Nanobody variants against a DUF2190 family protein

Target, a DUF2190 family protein: MPFIRDASFDAALGDVNDGTRIDICSQEPTTYAEATSTYTLGNKTGLTVGAPADRSPSGRKVTVPAITDGSVTGTGTATHWALTNGTDTLYATGALASSQGVTSGNTFTLDAIDIGIADAA

Starting nanobody, numbered sequentially along the chain: EVQLVESGGGLVQAGGSLRLFCAASGFTLSASIMAWLRQAPGKRREWVAFILPDDRTHYAKSVKDRFTISRDNAKNTVSLQMNSLKPEDTAIYFCAKFTSSQRGGDDSWGQGTQVTVSS

In silico complex, binder last:
């Protein structure tokens, strides 16, 4: 008897796990075009988002690795980040811990980001 | 504070339909990953459907083509239309919001709504 648990949970996180590009943005994007063109101030591509894993104390997550060498492409104040596949899909957004003034041609950094949800109590 | 309140559950005959609703507040719904999940008696919780900020959707294989997740940003609601219901769809259904590693961010679940499909 096959024992299927968490398969749909990991399949949903697997979609987010396919993300390969993160942008820093001047405001919260709600579409792919907003994340990667309209609001973007910089990006890092070629990311490997970690496979679904257990989250402490409960639930599942994926992890966007820390960014140490992101490219700033526009001058402004970054307030949000956005994870995409670099072609057509916006997977997730979030606020930066604090806004960051950036200047085109420089680099940006981000701490690692966990995306997921705890189990219900 | 993030709050999620599910409604619309009930008893239905196999082959029937129900529509679940999730009233959301305390966050930007249009920029959030939202999901429905369920827990059947004696089973582990499983994801059912989720909707990304671009309104792209993903479904568990067991419910694909029968269930539809949707979002109404003006009403701050997420819905799950459930068609062609089967006894194995019997579960408590929860609305959920994904979180990021933002300090002070809330894990967010609703209280759940019971769906019972009689054979």
């Amino acid at each position: 008897m096959p024992f299927i648990r968490d398969a749909s949970f990991d399949a949903a996180l697997g979609d987010v796990n396919d993300g390969t590009r993160i942008d820093i943005c001047s405001q919260e994007p709600t579409t792919y075009a907003e994340a990667t063109s309209t609001y973007t101030l910089g990006n890092k591509t070629g990311l490997t988002v970690g496979a679904p894993a257990d989250r402490s104390p409960s639930g599942r997550k994926v992890t966007v690795p820390a960014i140490t060498d992101g490219s700033v492409t526009g001058t402004g104040t970054a307030t949000h980040w956005a994870l995409t596949n670099g072609t057509d899909t916006l997977y997730a957004t979030g606020a930066l811990a604090s806004s960051q003034g950036v200047t085109s041609g420089n680099t940006f950094t981000l701490d690692a980001i966990d995306i997921g949800i705890a189990d219900a109590a | 504070e993030v709050q999620l309140v599910e409604s619309g559950g009930g008893l239905v005959q196999a082959g029937g339909s129900l529509r679940l609703f999730c009233a959301a507040s305390g966050f930007t719904l249009s920029a959030s990953i939202m999901a429905w999940l369920r827990q059947a008696p004696g089973k582990r919780r499983e994801w059912v459907a989720f909707i990304l900020p671009d309104d792209r959707t993903h479904y568990a294989k067991s419910v694909k083509d029968r269930f539809t997740i949707s979002r109404d940003n003006a009403k701050n609601t997420v819905s799950l239309q459930m068609n062609s219901l089967k006894p194995e769809d019997t579960a408590i259904y929860f609305c959920a919001k994904f979180t990021s590693s933002q300090r002070g961010g809330d894990d967010s679940w609703g209280q759940g709504t019971q769906v019972t499909v009689s054979s």

All structures and binding outcomes here are computer predictions, not measurements.

Is the nanobody change S30N expected to enhance or reduce affinity?

Result: Expected to do neither. In CDR1, S30 only grazes target T30, and the longer asparagine rests against it. The closer contact brings no evident benefit, so the starting design remains the current lead.

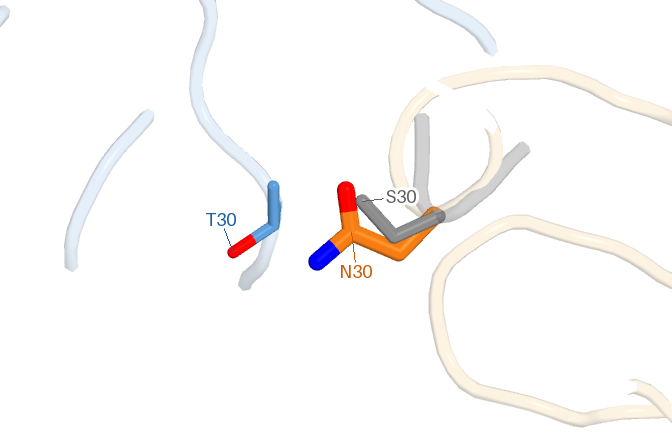
S30N beside target T30, with the old side chain gray, the new one orange and the target blue. These views use one predicted model apiece and draw its polar contacts as dashes; the text counts only contacts that most of the models share.

How does the A31K candidate compare with the current lead in affinity?

Result: It is predicted to fall far short. A31 in CDR1 lies against target E28, and its backbone hydrogen-bonds to target T93. With lysine, the nanobody has no reliable placement. A long side chain probably cannot fit at such close quarters, even with an opposite charge nearby.

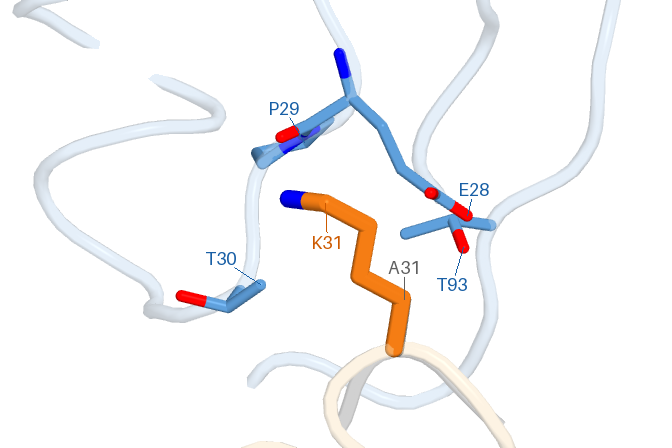
A31K overlaid on the earlier pose, with target E28, P29, T30 and T93.

If T28A and P53W were adopted together, would they be worth keeping?

Result: No, predicted binding declines. T28 in CDR1 only brushes target E28, while P53 in CDR2 sits against target L90 and Y91. The candidate's position on the target is uncertain. Crowding by tryptophan where a compact proline fits is plausible, but neither change is tested alone.

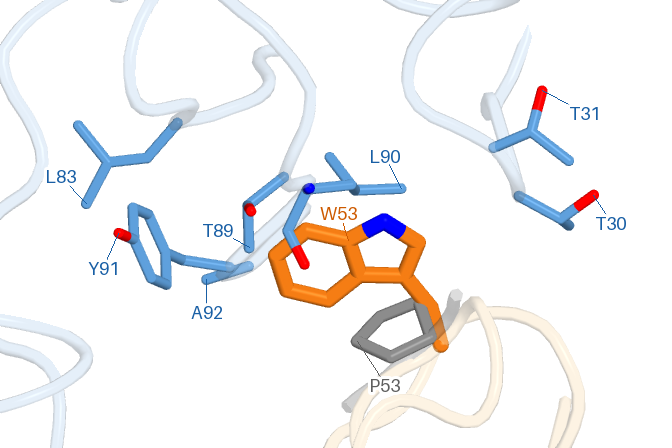
P53W overlaid on the earlier pose, near target T89, L90, Y91 and A92.

Is the candidate with S30M and S108L a gain or a loss for binding?

Result: Seemingly neither, as modelled. Methionine at 30 makes fuller contact with target T30, much as asparagine does, and CDR3 position 108 has no lasting contact as either serine or leucine. Both sites appear tolerant, and the current lead stays.

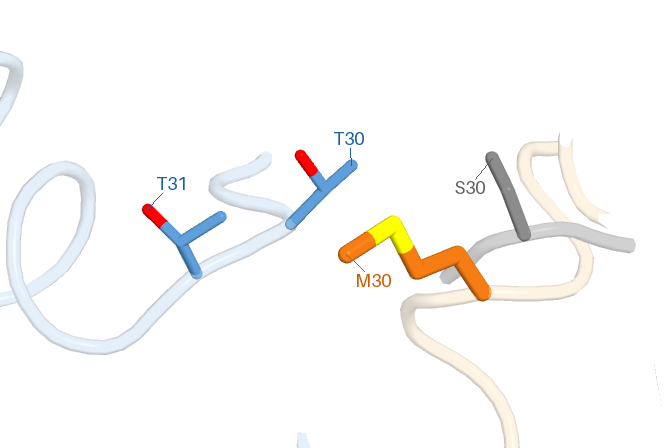
S30M beside target T30 and T31.

A quick check on A31Y with Q102Y: gain, loss, or wash?

Result: A large predicted loss. Beforehand, A31 meets target E28 and T93, and Q102 in CDR3 skims target A95. With the tyrosines, no dependable binding arrangement emerges. This fits the shortage of room at 31 suggested by A31K, although Q102Y may contribute.

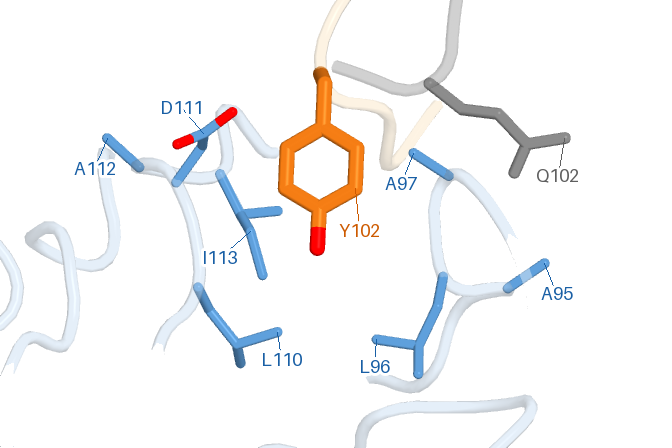
Q102Y near target A95, L96, A97, D111 and I113.

Is binding preserved, improved, or reduced following F50L and D54E?

Result: Greatly improved in the prediction, and this candidate becomes the current lead. Both changes lie in CDR2. F50 contacts target A12 and D15, whereas the smaller leucine keeps only A12. D54 hydrogen-bonds to the backbone of target L90; glutamate retains that bond, reaches the backbone of target Y32 and leans on target T31. Longer reach at 54 and less bulk against the target helix could both help, but their effects cannot be separated.

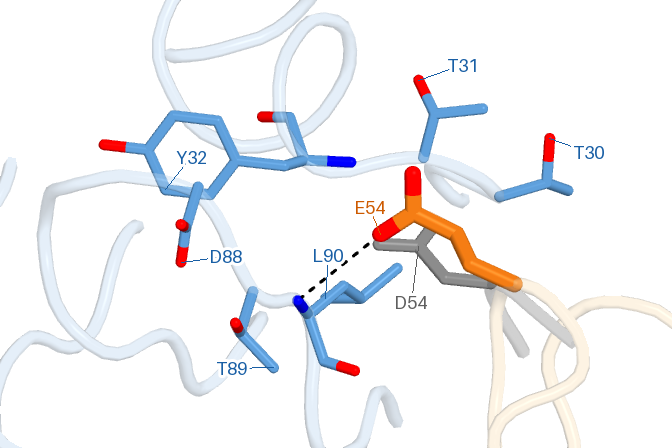
D54E near target T31, Y32 and L90.

Is F98Y expected to be affinity-enhancing or affinity-reducing?

Result: Expected to be enhancing, so it joins the current lead. F98 in CDR3 nestles among target F9, L13, G116 and I117. Tyrosine contacts target A12 in place of F9 and keeps the rest, while nanobody S100 gains a backbone hydrogen bond with target A95. Retaining the ring while adding a hydroxyl may seat the loop better on this largely nonpolar patch.

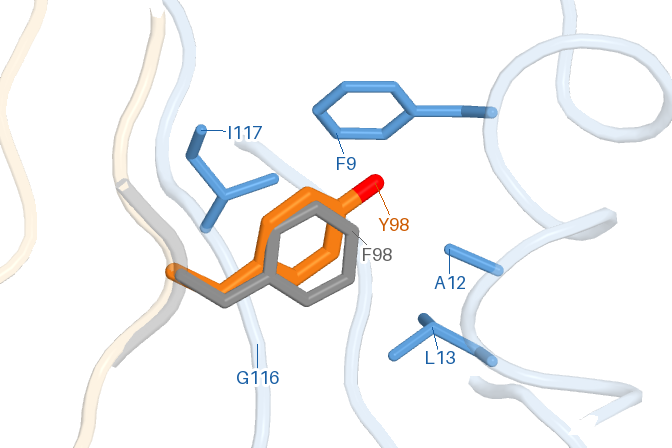
F98Y among target F9, A12, L13, G116 and I117.

How does the candidate carrying T28R and T99V compare with the current lead?

Result: Its computed affinity falls far short. In the current lead, T28 hydrogen-bonds to target E28; arginine bonds to that residue's backbone instead and touches target T30. In CDR3, valine keeps the backbone pairing of position 99 with target G116 but lacks the hydroxyl that also bonds there. Nanobody S100 and Q102 lose their backbone bonds with target A95, suggesting a disturbed loop, though either change could be responsible.

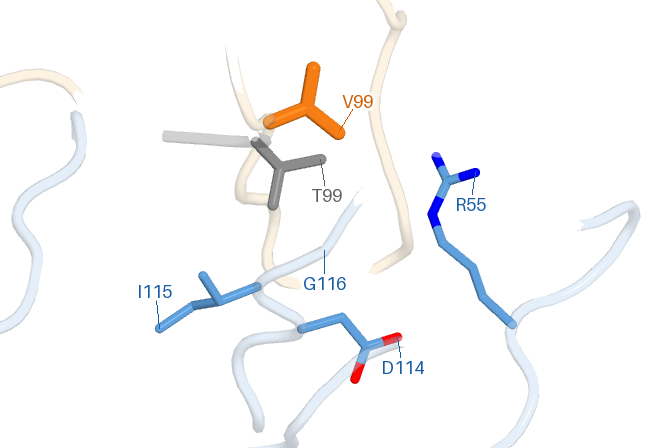
T99V near target R55, D114, I115 and G116.

Would E54P be worth keeping for binding purposes?

Result: No, predicted binding declines sharply. E54 rests on target T31 and hydrogen-bonds to the backbone of target Y32, and the proline candidate cannot be placed with confidence. Proline has no side-chain group to make that bond, and its rigidity next to nanobody P53 may also distort CDR2.

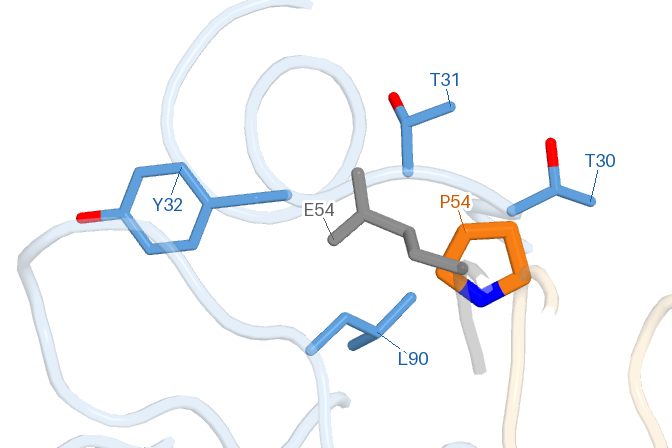
E54P near target T30, T31, Y32 and L90.

Do S100F and Q102V together amount to a gain or a loss?

Result: Seemingly a large loss, by the prediction. Phenylalanine at 100 presses against target W81, A92, T93 and I115, but the backbone bond with target A95 disappears. Q102 hydrogen-bonds to the target backbone at A95, A97 and D111, whereas valine merely contacts target D111. The added nonpolar contact apparently cannot repay the lost hydrogen bonding.

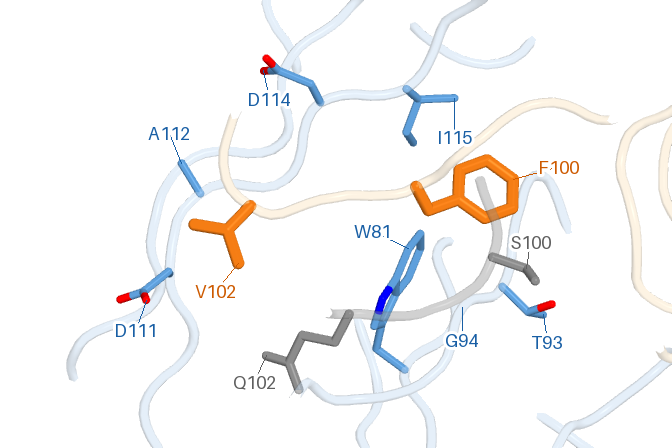
S100F and Q102V, with the old binder overlaid on the new pose, near target W81, T93, D111 and I115.

T28K with S100M: gain, loss, or wash?

Result: A large loss in modelled binding. Lysine at 28, like arginine, shifts its hydrogen bond to the backbone of target E28. Methionine at 100 meets target W81, A92 and I115, while nanobody positions 100 and 102 lose their backbone bonds with target A95. Bulk at 100 may displace the loop, but a cost from lysine cannot be excluded.

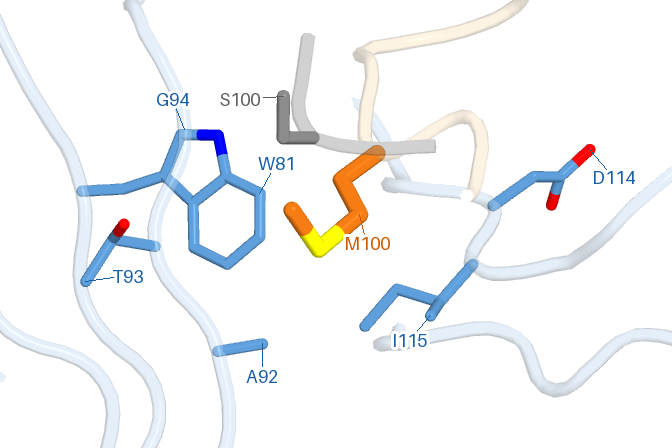
S100M near target W81, A92, T93 and I115.

After T99G and R103G, is binding preserved, improved, or reduced?

Result: Predicted to be improved, and both CDR3 changes enter the current lead. G99 keeps the backbone pairing with target G116 while giving up threonine's side-chain bond. R103 touches target A97 and bonds to its backbone, but G103 has no stable contact. Meanwhile, nanobody S100 trades its bond with target A95 for contact with target W81 and a bond to the backbone of target T93. Glycine's flexibility may let the loop settle more comfortably, though which change matters is unresolved.

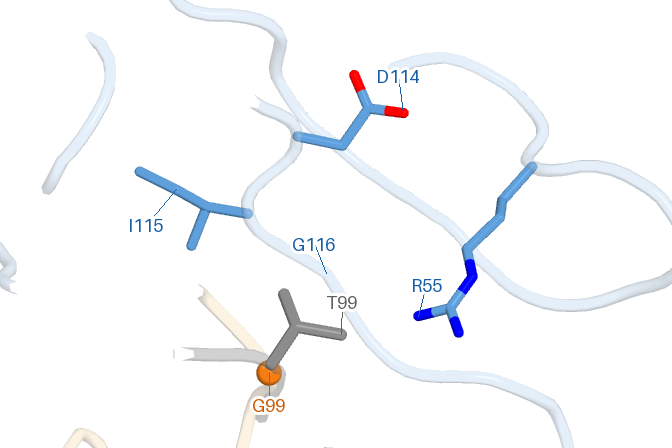
T99G near target R55, D114, I115 and G116.

Is the pairing of L50F and L52Q expected to raise or lower affinity?

Result: Expected to lower it. Phenylalanine at 50 touches target A11 and A12 just as leucine does. Glutamine at 52 stays against target D15 and adds a hydrogen bond to it, but nanobody H58 loses its own bond there, and E54 loses its bond to target L90. The new polar contact may come at the expense of existing ones, or the returning ring may shift CDR2.

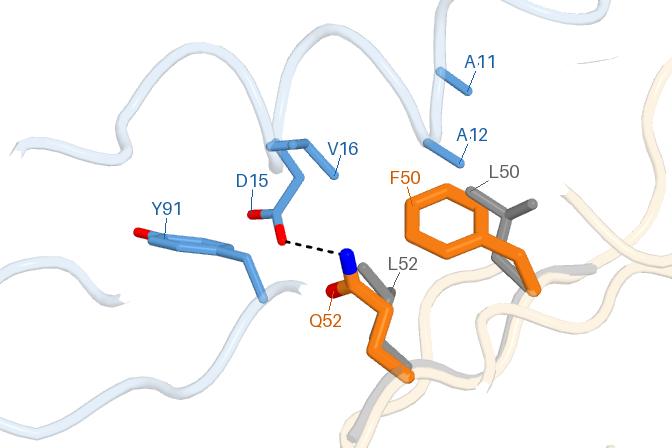
L50F and L52Q near target A11, A12, D15 and Y91.

How does D107N compare with the current lead in affinity for the target?

Result: It is predicted to fall short. D107 in CDR3 forms a salt bridge with target R55. Asparagine preserves the contact with target I117 and the hydrogen bond to the backbone of target A118, but being neutral it loses the bridge. Since the side chains are so alike in size, charge is the likely difference.

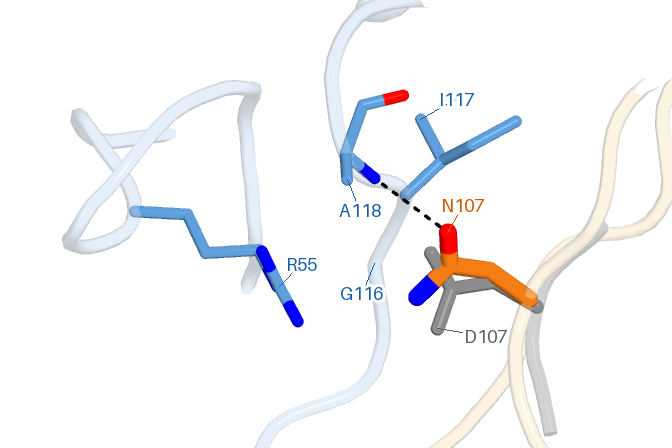
D107N near target R55, G116, I117 and A118.

If K97W and S100H were adopted, would they be worth keeping?

Result: No, computed binding declines steeply. K97 in CDR3 lightly touches target I117, and tryptophan finds no consistent partner. Histidine at 100 stays on target W81 and reaches target I115 and G116, but loses serine's bond to target T93. Nanobody L50 also loses contact with target A11 and A12. Crowding at 100 is again plausible, although the tryptophan could be disruptive too.

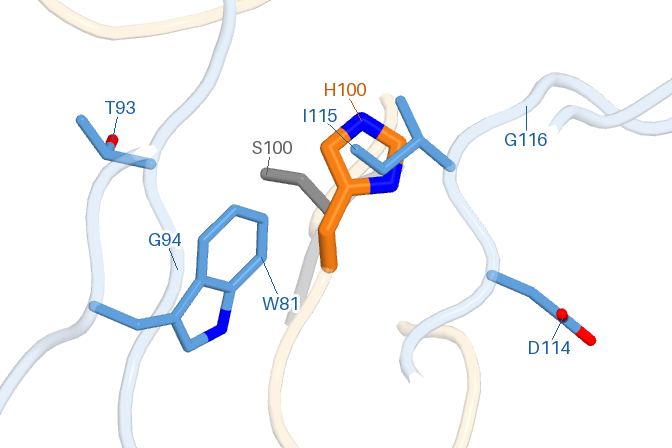
S100H near target W81, T93, I115 and G116.

Is the candidate with L52T and Y98L a gain or a loss for binding?

Result: Seemingly a large loss, as modelled. Threonine at 52 gives up leucine's contact with target D15 and only grazes target Y91. Y98 in the current lead hydrogen-bonds to the backbone of target F9 and spans target F9, A12, L13, G116 and I117. Leucine reaches only target G116 and I117. Both smaller side chains lose touch with the target helix, which probably explains the decline.

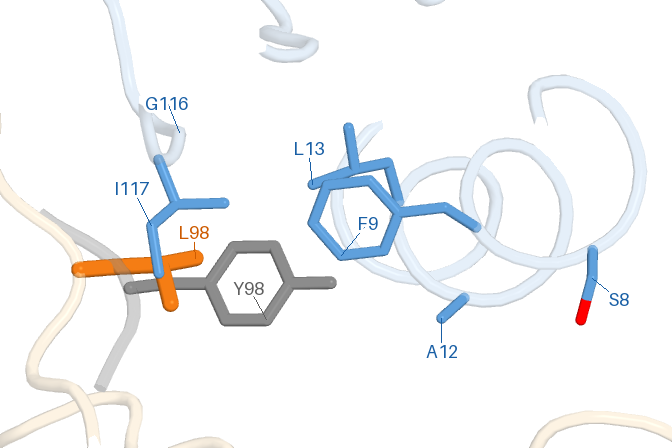
Y98L among target F9, A12, L13, G116 and I117.

The best design overall carries F50L, D54E, F98Y, T99G and R103G, and is predicted to bind far better than the starting nanobody.

Its sequence: EVQLVESGGGLVQAGGSLRLFCAASGFTLSASIMAWLRQAPGKRREWVALILPEDRTHYAKSVKDRFTISRDNAKNTVSLQMNSLKPEDTAIYFCAKYGSSQGGGDDSWGQGTQVTVSS

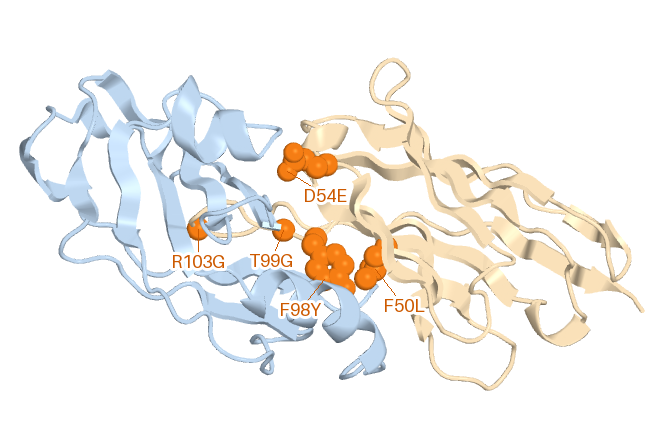
The whole final complex, with the target pale blue, the nanobody pale orange and the side chains that differ from the start as orange spheres.

Against this target, the predictions favor a CDR3 that combines aromatic contact with hydrogen bonds to the target backbone. Tyrosine at 98 links the target helix around F9 to the target strand at G116 and I117. Glycines at 99 and 103 are favored as a pair, alongside a small serine at 100 by target W81, a glutamine at 102 that bonds to the target backbone, and a negative charge at 107 facing target R55.

In CDR2, the favored combination is leucines at 50 and 52 against the target helix, proline at 53, and a glutamate at 54 that reaches the backbone of target Y32 and L90. Nanobody R56 and H58 engage target D15, and framework L37, W47 and W109 add nonpolar contact, though none of these is varied. In CDR1, position 31 appears to need a small side chain, while 30 tolerates larger ones without benefit.

The predictions argue most directly against lysine at 31, proline at 54 and removing the charge at 107. On the less certain evidence of paired changes, they also discourage bulk at 53 or 100, long positive side chains at 28, replacing the glutamine at 102 and giving up the aromatic ring at 98.